The target is a bacterial H protein, the lipoyl carrier of the glycine cleavage system.

Target sequence: MAINGEFYFAKSHEWISKNADDKFYIGISDFAQSELGDVVYVSFPEVGKVYEKGDKIGEIESVKSVSEIYAPVSLKIISVNSKLNDNPELINRQPYDAGFVAEAEVSDSSDVDGLMDKNAYESFITSIHE

Starting antibody Fv: VH: QVQLQESGPGLVKPSETLSLTCTVSGFSVSSHPLHWVRQAPGKGLEWLGVIIPNGITVYNTPFTSRLTISVDTSKNQFSLKLSSVTAADTAVYYCARRYDWALDHWGQGTLVTVSS VL: EIVLTQSPDFQSVTPKEKVTITCRASQSVSSYLHWYQQKPDQSPKLLIKHASTLESGIPSRFSGSGSGTDFTLTINSLEAEDAATYYCQQSYQLPYTFGQGTKLEIK

Modelled complex:
């Protein structure tokens, strides 16, 4: 499965991507996975549940710590990436593709316009290092 | 009803391997992270390690060279082996289930004494 | 590793009084801090999870609060059966760690 829509990022390092047929995928950025280290476990959001922007939707456990995942926009969870149960390292190796966390439905797709695009996000992560 | 029960020898000689089994019921060993914790007589609790449902294990730093945690799904059991034991390894050993990031169910504990 | 320091180590308390036990983490554990009760010759029993959520079947006189580095377990009207050792434990970072324990006795 290839995620080929544009990627939008929250300051908490989640991404959301609008794809064909109004399917949205969410995950964590390459920067977030590198800071987190080797992922060993994922606590998924609840399928069918509606979350408000900023709600905690799940957790990712690494050898270093637990990291919470927050809804980047108001959304409904349609399905979770159950391959992460056996292969959580996909978050490390392919954070923008096979390592996605969930598929979501977004009732107002314009909400992603308030997030950072890739260029803005790259500037953002550079600024918090320096 | 969720239950965990430790079993194994209560006496182990120095330099040998301590081997314990935790038998669980009311849930599958493959459905939750499973932990081992020990408590030396009169002392506090010491976390030893965890096995995740996908088979990944993480051990507390002092034990990385001596500790093995494994699972036997056919018997609904998981186990602990601690090699090269000394008197410092004398403790009550507990198995525990993790649910929602907390250790919500514990076994009764089994005392293992390391003595000649 | 994250060190959890409890206070006090020991307290002798009159029934019906309020008891407060603190747990200080050496670095933030967010709200991944849990409290256990251990009576003599028994295994630990989960009381409070995620700093403040009371576990099912635990009496309402127990409560927890805090986040980050400073956490509190409160017993609002102590009963004789509450004589035990209490431990905090963090699940934010591997290895998981426990506080050194707080022993409560009833006067």
């Amino acid at each position: 499965m290839a995620i080929n829509g544009e990627f939008y990022f929250a300051k908490s390092h989640e991404w959301i991507s609008k794809n064909a047929d109004d399917k949205f995928y969410i995950g964590i950025s390459d920067f977030a996975q590198s800071e987190l280290g080797d992922v060993v476990y994922v606590s998924f959001p609840e399928v069918g549940k509606v979350y408000e922007k900023g709600d905690k939707i799940g957790e990712i456990e690494s050898v270093k710590s637990v990291s919470e995942i927050y809804a980047p926009v108001s959304l409904k969870i349609i399905s979770v990436n159950s391959k992460l149960n056996d292969n959580p390292e996909l978050i490390n190796r392919q954070p923008y593709d096979a390592g996605f966390v969930a598929e979501a439905e977004v009732s107002d797709s314009s909400d992603v316009d308030g997030l950072m695009d890739k260029n803005a996000y790259e500037s953002f992560i550079t600024s918090i290092h320096e | 009803q969720v239950q965990l029960q430790e079993s194994g020898p209560g006496l182990v000689k120095p330099s040998e391997t301590l081997s314990l089994t935790c038998t669980v019921s009311g849930f599958s060993v493959s459905s939750h992270p499973l932990h081992w914790v020990r408590q030396a007589p009169g002392k506090g609790l010491e976390w030893l390690g965890v096995i995740i449902p996908n088979g990944i294990t993480v051990y507390n730093t002092p034990f990385t060279s001596r500790l093995t945690i494994s699972v036997d799904t056919s018997k609904n059991q998981f186990s602990l082996k601690l090699s090269s034991v000394t008197a410092a390894d004398t403790a009550v050993y507990y198995c525990a289930r993790r649910y929602d990031w907390a250790l919500d169910h514990w076994g009764q504990g089994t005392l293992v004494t390391v003595s000649s | 590793e994250i060190v959890l320091t409890q206070s006090p180590d020991f307290q002798s308390v009159t029934p019906k009084e309020k008891v407060t036990i603190t747990c200080r983490a050496s670095q933030s554990v967010s709200s991944y801090l849990h409290w256990y009760q251990q009576k003599p010759d028994q295994s630990p029993k989960l009381l409070i999870k995620h700093a403040s959520t009371l576990e099912s079947g635990i009496p309402s006189r127990f409560s927890g609060s805090g986040s980050g580095t400073d956490f509190t377990l409160t017993i609002n009207s102590l009963e004789a059966e509450d004589a035990a050792t209490y431990y905090c434990q963090q699940s934010y970072q591997l290895p998981y760690t426990f506080g050194q324990g707080t022993k409560l006795e009833i006067k």

The site lies mainly on target strands, where hydrophobic V40, Y41 and V66 sit among acidic E59, E61 and E68, beside a loop spanning V63 to S65. Antibody residues are always marked heavy or light, and numbering is sequential along each chain. All structures and binding outcomes here come from prediction rather than measurement. Each variant is made from the reference, the best design so far.

## Variant 1

What does light Y32->L do?

Result: It is predicted to weaken binding greatly. In CDR-L1, the tyrosine hydrogen-bonds to target E59 and E68 and lies against V66 and E68. Leucine has neither ring nor hydroxyl, which may explain why no reliable complex emerges.

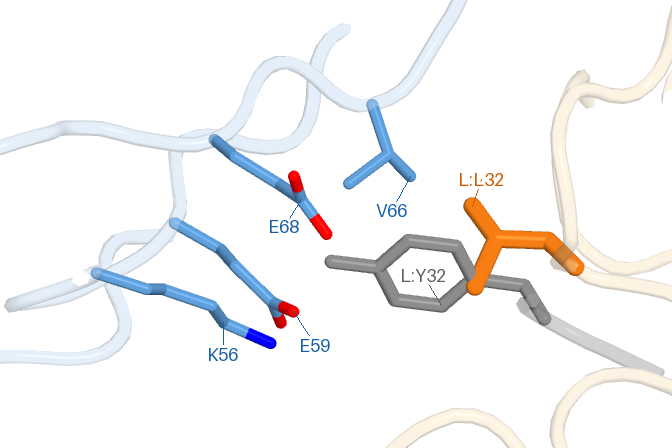
Light Y32->L near target E59, V66 and E68, with the old side chain gray, the new one orange and target residues blue. Only one of the repeated predictions is pictured each time, with dashes for its possible hydrogen bonds; the discussion ignores those that don't recur across predictions.

## Variant 2

How does heavy W101->Y / light Y92->N fare?

Result: The calculation strongly disfavors it. Heavy W101 in CDR-H3 covers target Y41, E59, E61 and V66 and hydrogen-bonds to E59. Light Y92 in CDR-L3 rests on target S65 and pairs backbones with V66. Both side chains shrink, and either loss could account for the uncertain docking.

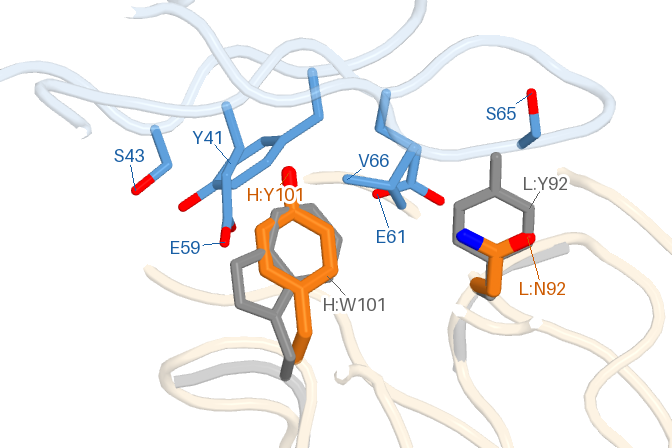
Heavy W101->Y / light Y92->N with target Y41, E59, E61, S65 and V66.

## Variant 3

What follows from heavy W101->F / light S30->N?

Result: The pair is predicted to strengthen binding and becomes the reference. Phenylalanine keeps the tryptophan's packing partners without its hydrogen bond to target E59, suggesting that bond is dispensable. Light S30 in CDR-L1 grazes target E68, whereas asparagine makes no lasting contact, and heavy D100 now lies near the like-charged target E59. These contacts do not explain the gain.

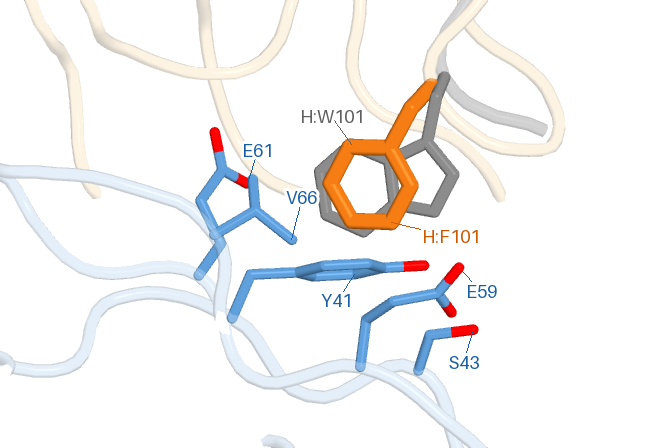
Heavy W101->F with target Y41, E59, E61 and V66.

## Variant 4

How does light S91->Y compare with the reference?

Result: It is predicted to bind far more weakly. This CDR-L3 serine only brushes target V66. A bulky ring may crowd the interface, though the variant's placement is too uncertain to confirm that.

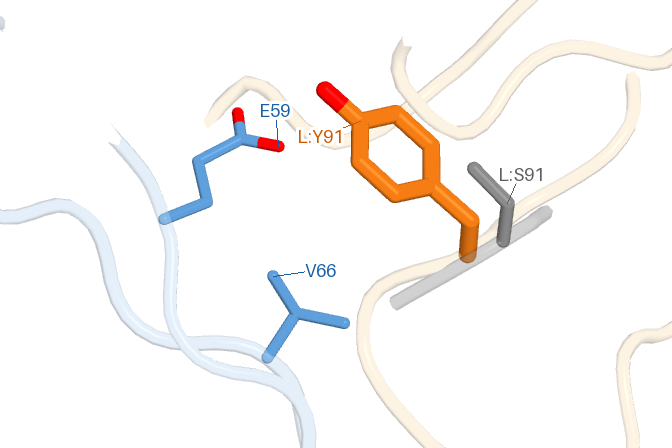
Light S91->Y with target E59 and V66.

## Variant 5

What happens with heavy F101->L / light Y32->F?

Result: The pair is heavily disfavored by the calculation, leaving no dependable binding geometry. The heavy chain loses its ring against target Y41, E59, E61 and V66, and the light chain loses its hydroxyl bonded to target E59 and E68. Either could matter.

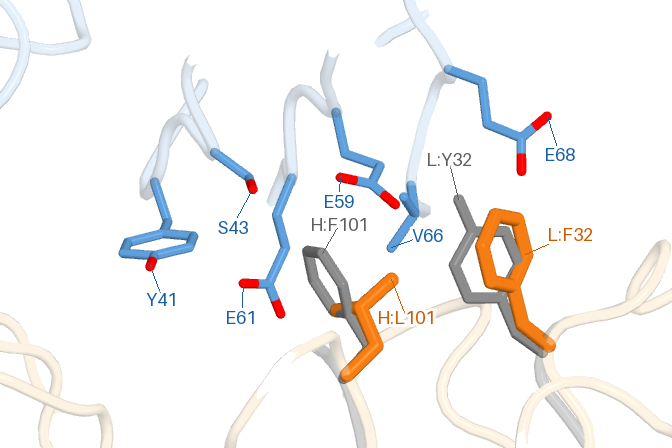
Heavy F101->L / light Y32->F, overlaid on the earlier pose, with target Y41, E59, E61, V66 and E68.

## Variant 6

What is the effect of light Y32->R?

Result: Predicted binding weakens sharply. Arginine could in principle pair with target E59 and E68, the tyrosine's hydrogen-bond partners, yet no convincing complex forms. Charge apparently cannot replace the tyrosine's fit over target V66 and E68.

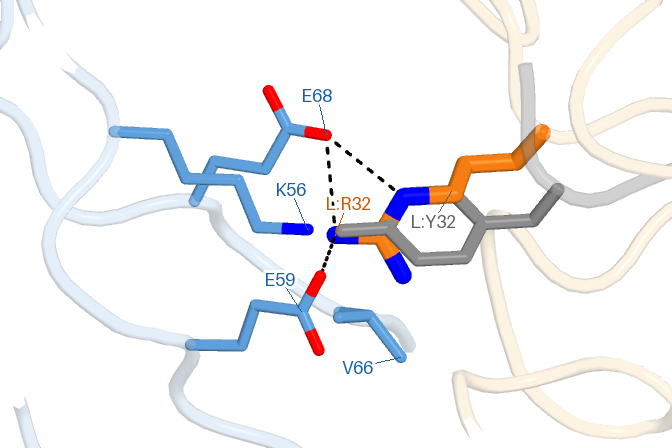
Light Y32->R with target K56, E59, V66 and E68.

## Variant 7

How does the calculation treat light Q93->L?

Result: It strongly disfavors the mutation. In the reference, this CDR-L3 glutamine hydrogen-bonds to the backbone of target K64. A nonpolar side chain may suit that polar loop edge poorly, but the leucine's contacts cannot be established.

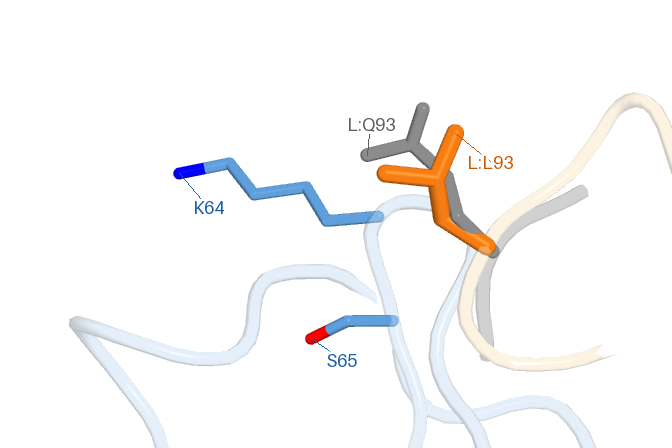
Light Q93->L with target K64 and S65.

## Variant 8

What comes of heavy I52->R / light Y96->K?

Result: This variant is predicted to bind much more weakly. Heavy I52 in CDR-H2 leans on target Y41, while light Y96 in CDR-L3 just reaches target E61. Burying new charges may be costly, but the docking is unreliable and the mutations cannot be separated.

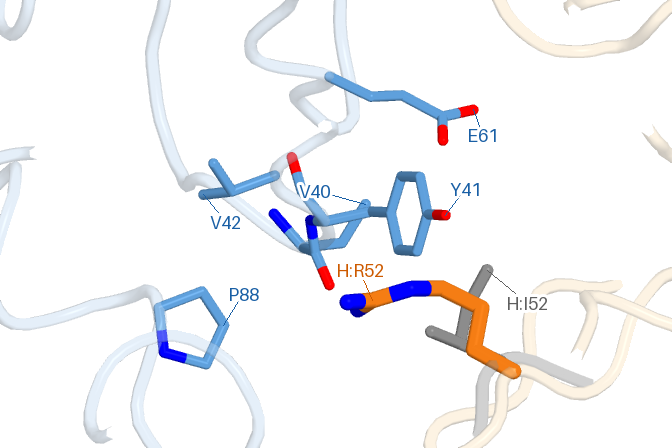
Heavy I52->R, overlaid on the earlier pose, with target V40, Y41 and E61.

## Variant 9

How does heavy I56->K / heavy F101->R fare?

Result: The calculation disfavors it by a wide margin and finds no trustworthy arrangement. Heavy I56 in CDR-H2 contacts target V40, and heavy F101 spans target Y41, E59, E61 and V66. Flexible, charged side chains probably replace this packing poorly, despite the nearby acids.

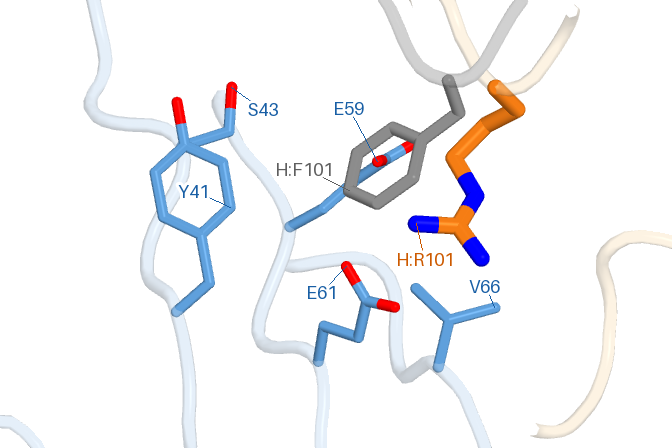
Heavy F101->R with target Y41, E59, E61 and V66.

## Variant 10

What does heavy I52->Y do?

Result: It is predicted to bind far more tightly and becomes the reference. Where isoleucine meets only target Y41, tyrosine lies against V40, Y41 and E61 and hydrogen-bonds to E61. A ring with a polar tip seems well matched to this partly hydrophobic, partly acidic patch. Elsewhere, heavy P53 gains contact with target Y41 as heavy F101 loses it, and light Y32 gives up its hydrogen bond to target E59.

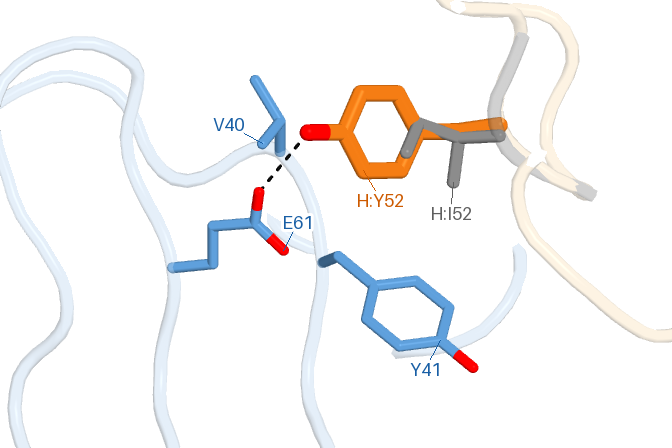
Heavy I52->Y with target V40, Y41 and E61.

## Variant 11

What is the effect of heavy D100->K?

Result: Predicted binding is about the same, so the reference keeps aspartate. This CDR-H3 acid sits near target E59, and lysine removes the like-charge pairing without forming a stable contact. The apparent repulsion probably costs little.

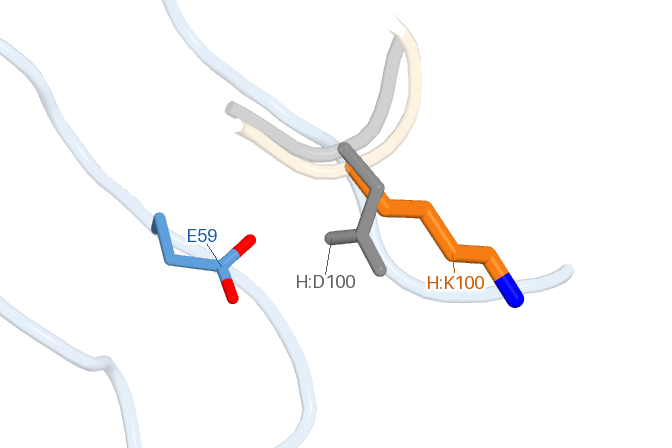
Heavy D100->K with target E59.

## Variant 12

What happens with heavy R98->Y / light Y92->R?

Result: Together they are predicted to weaken binding greatly. Heavy R98 in CDR-H3 forms a salt bridge with target E61, which tyrosine cannot do. Light Y92 loses its ring against target S65 and V66, and the model is too uncertain to show whether its backbone bond to V66 survives. Either mutation could be responsible.

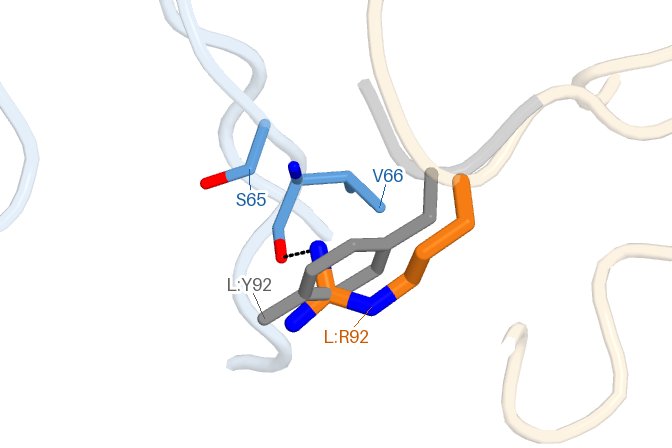
Light Y92->R with target S65 and V66.

## Variant 13

How does heavy P33->F / heavy R98->Y compare?

Result: It is strongly disfavored by the calculation, with no well-defined complex. A large ring replaces the compact CDR-H1 proline against target Y41, and the charge that pairs with target E61 is again removed. Suspicion falls on that salt bridge, although heavy R98 is never mutated alone.

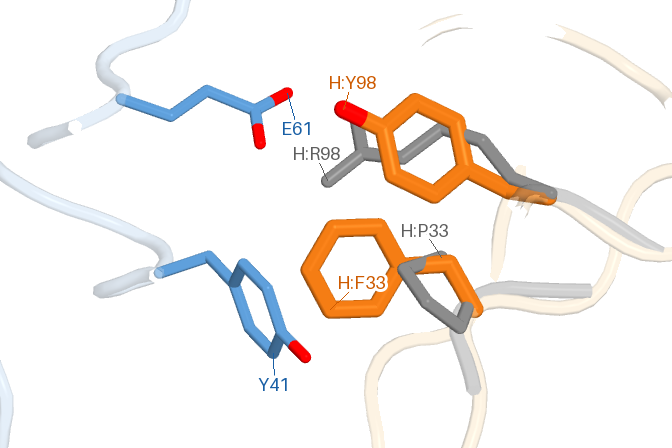
Heavy P33->F / heavy R98->Y, overlaid on the earlier pose, with target Y41 and E61.

## Variant 14

What follows from heavy Y99->D / light L94->K?

Result: The calculation favors the pair, and both enter the reference. In CDR-L3, leucine contacts target V63 through packing and a backbone hydrogen bond. Lysine instead forms a salt bridge with target E61, hydrogen-bonds to the S62 backbone and pairs backbones with K64. Heavy position 99 in CDR-H3 has no persistent contact before or after, so the visible changes center on the lysine, though its contribution is not isolated.

Heavy V58 now meets target V63, and light Y32 regains its bond to target E59. Light Y92 leaves target S65, and light Q93 loses its bond to target K64, which therefore seems nonessential.

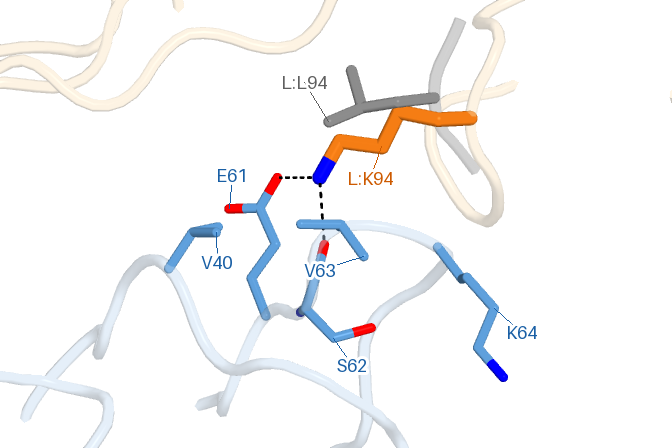
Light L94->K with target E61, S62, V63 and K64.

## Variant 15

What comes of heavy Y52->R / heavy F101->N?

Result: Much weaker binding is predicted, and the antibody cannot be placed reliably. Polar side chains replace the tyrosine on target V40, Y41 and E61 and the phenylalanine on E59, E61 and V66. Lost aromatic packing at either position is a plausible cause.

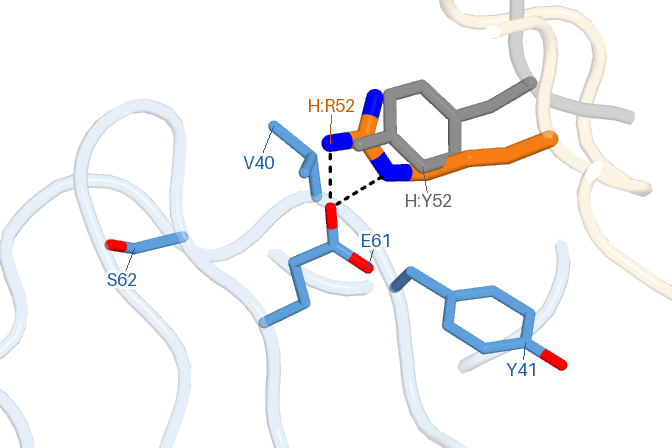
Heavy Y52->R with target V40, Y41, E61 and S62.

## Variant 16

How does light Y32->L / light S91->T fare?

Result: It is predicted to bind far more weakly. Leucine still touches target V66 but loses the packing on E68 and the hydrogen bonds to E59 and E68. Threonine, like serine, only skims target V66, while light Y96 gains a hydrogen bond to target E61. Losing the tyrosine is the likely cause, since light Y32->L alone is also strongly disfavored.

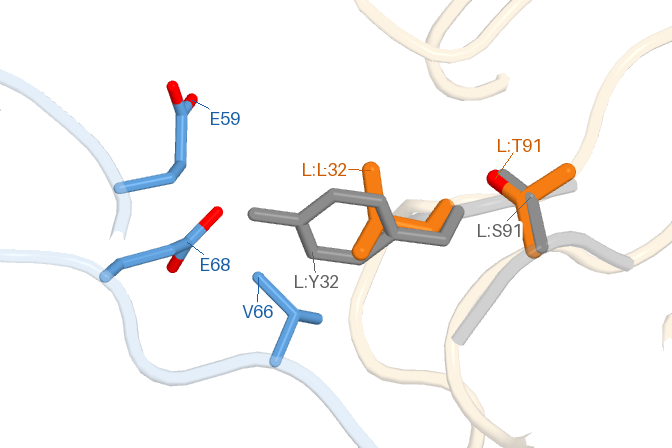
Light Y32->L / light S91->T with target E59, V66 and E68.

## What the target wants

The best design is variant 14, predicted to bind far more tightly than the start through a confidently modelled interface. It carries heavy I52->Y / heavy Y99->D / heavy W101->F / light S30->N / light L94->K.

Final sequence: VH: QVQLQESGPGLVKPSETLSLTCTVSGFSVSSHPLHWVRQAPGKGLEWLGVIYPNGITVYNTPFTSRLTISVDTSKNQFSLKLSSVTAADTAVYYCARRDDFALDHWGQGTLVTVSS VL: EIVLTQSPDFQSVTPKEKVTITCRASQSVNSYLHWYQQKPDQSPKLLIKHASTLESGIPSRFSGSGSGTDFTLTINSLEAEDAATYYCQQSYQKPYTFGQGTKLEIK

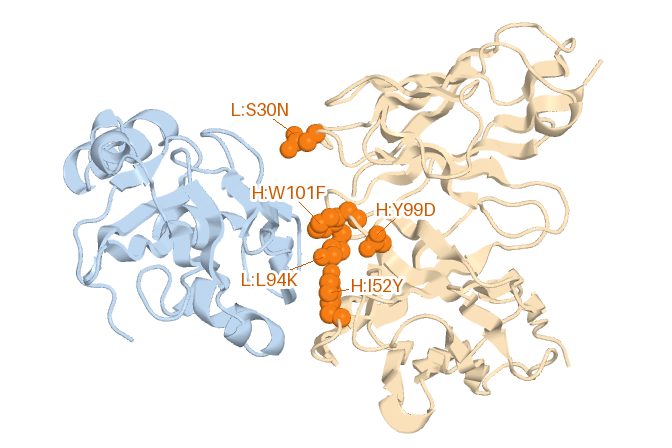
The final complex, with the target pale blue, the antibody pale orange and side chains that differ from the start as orange spheres.

The predictions favor aromatic rings across the target's strands: tyrosine at heavy 52 over target V40, Y41 and E61, phenylalanine at heavy 101 over target V66, and tyrosine at light 32 bonding to target E59 and E68. The favored design also pairs heavy R98 and light K94 with target E61, keeps light Y92 along target V66, and retains nonpolar heavy P33 and heavy I56 against target Y41 and V40.

The predictions argue against bulk at light 91, leucine at light 93, and trading packing residues for positive charges merely because the site is acidic. Charge appears most useful where it reaches a specific partner and leaves the aromatic contacts in place.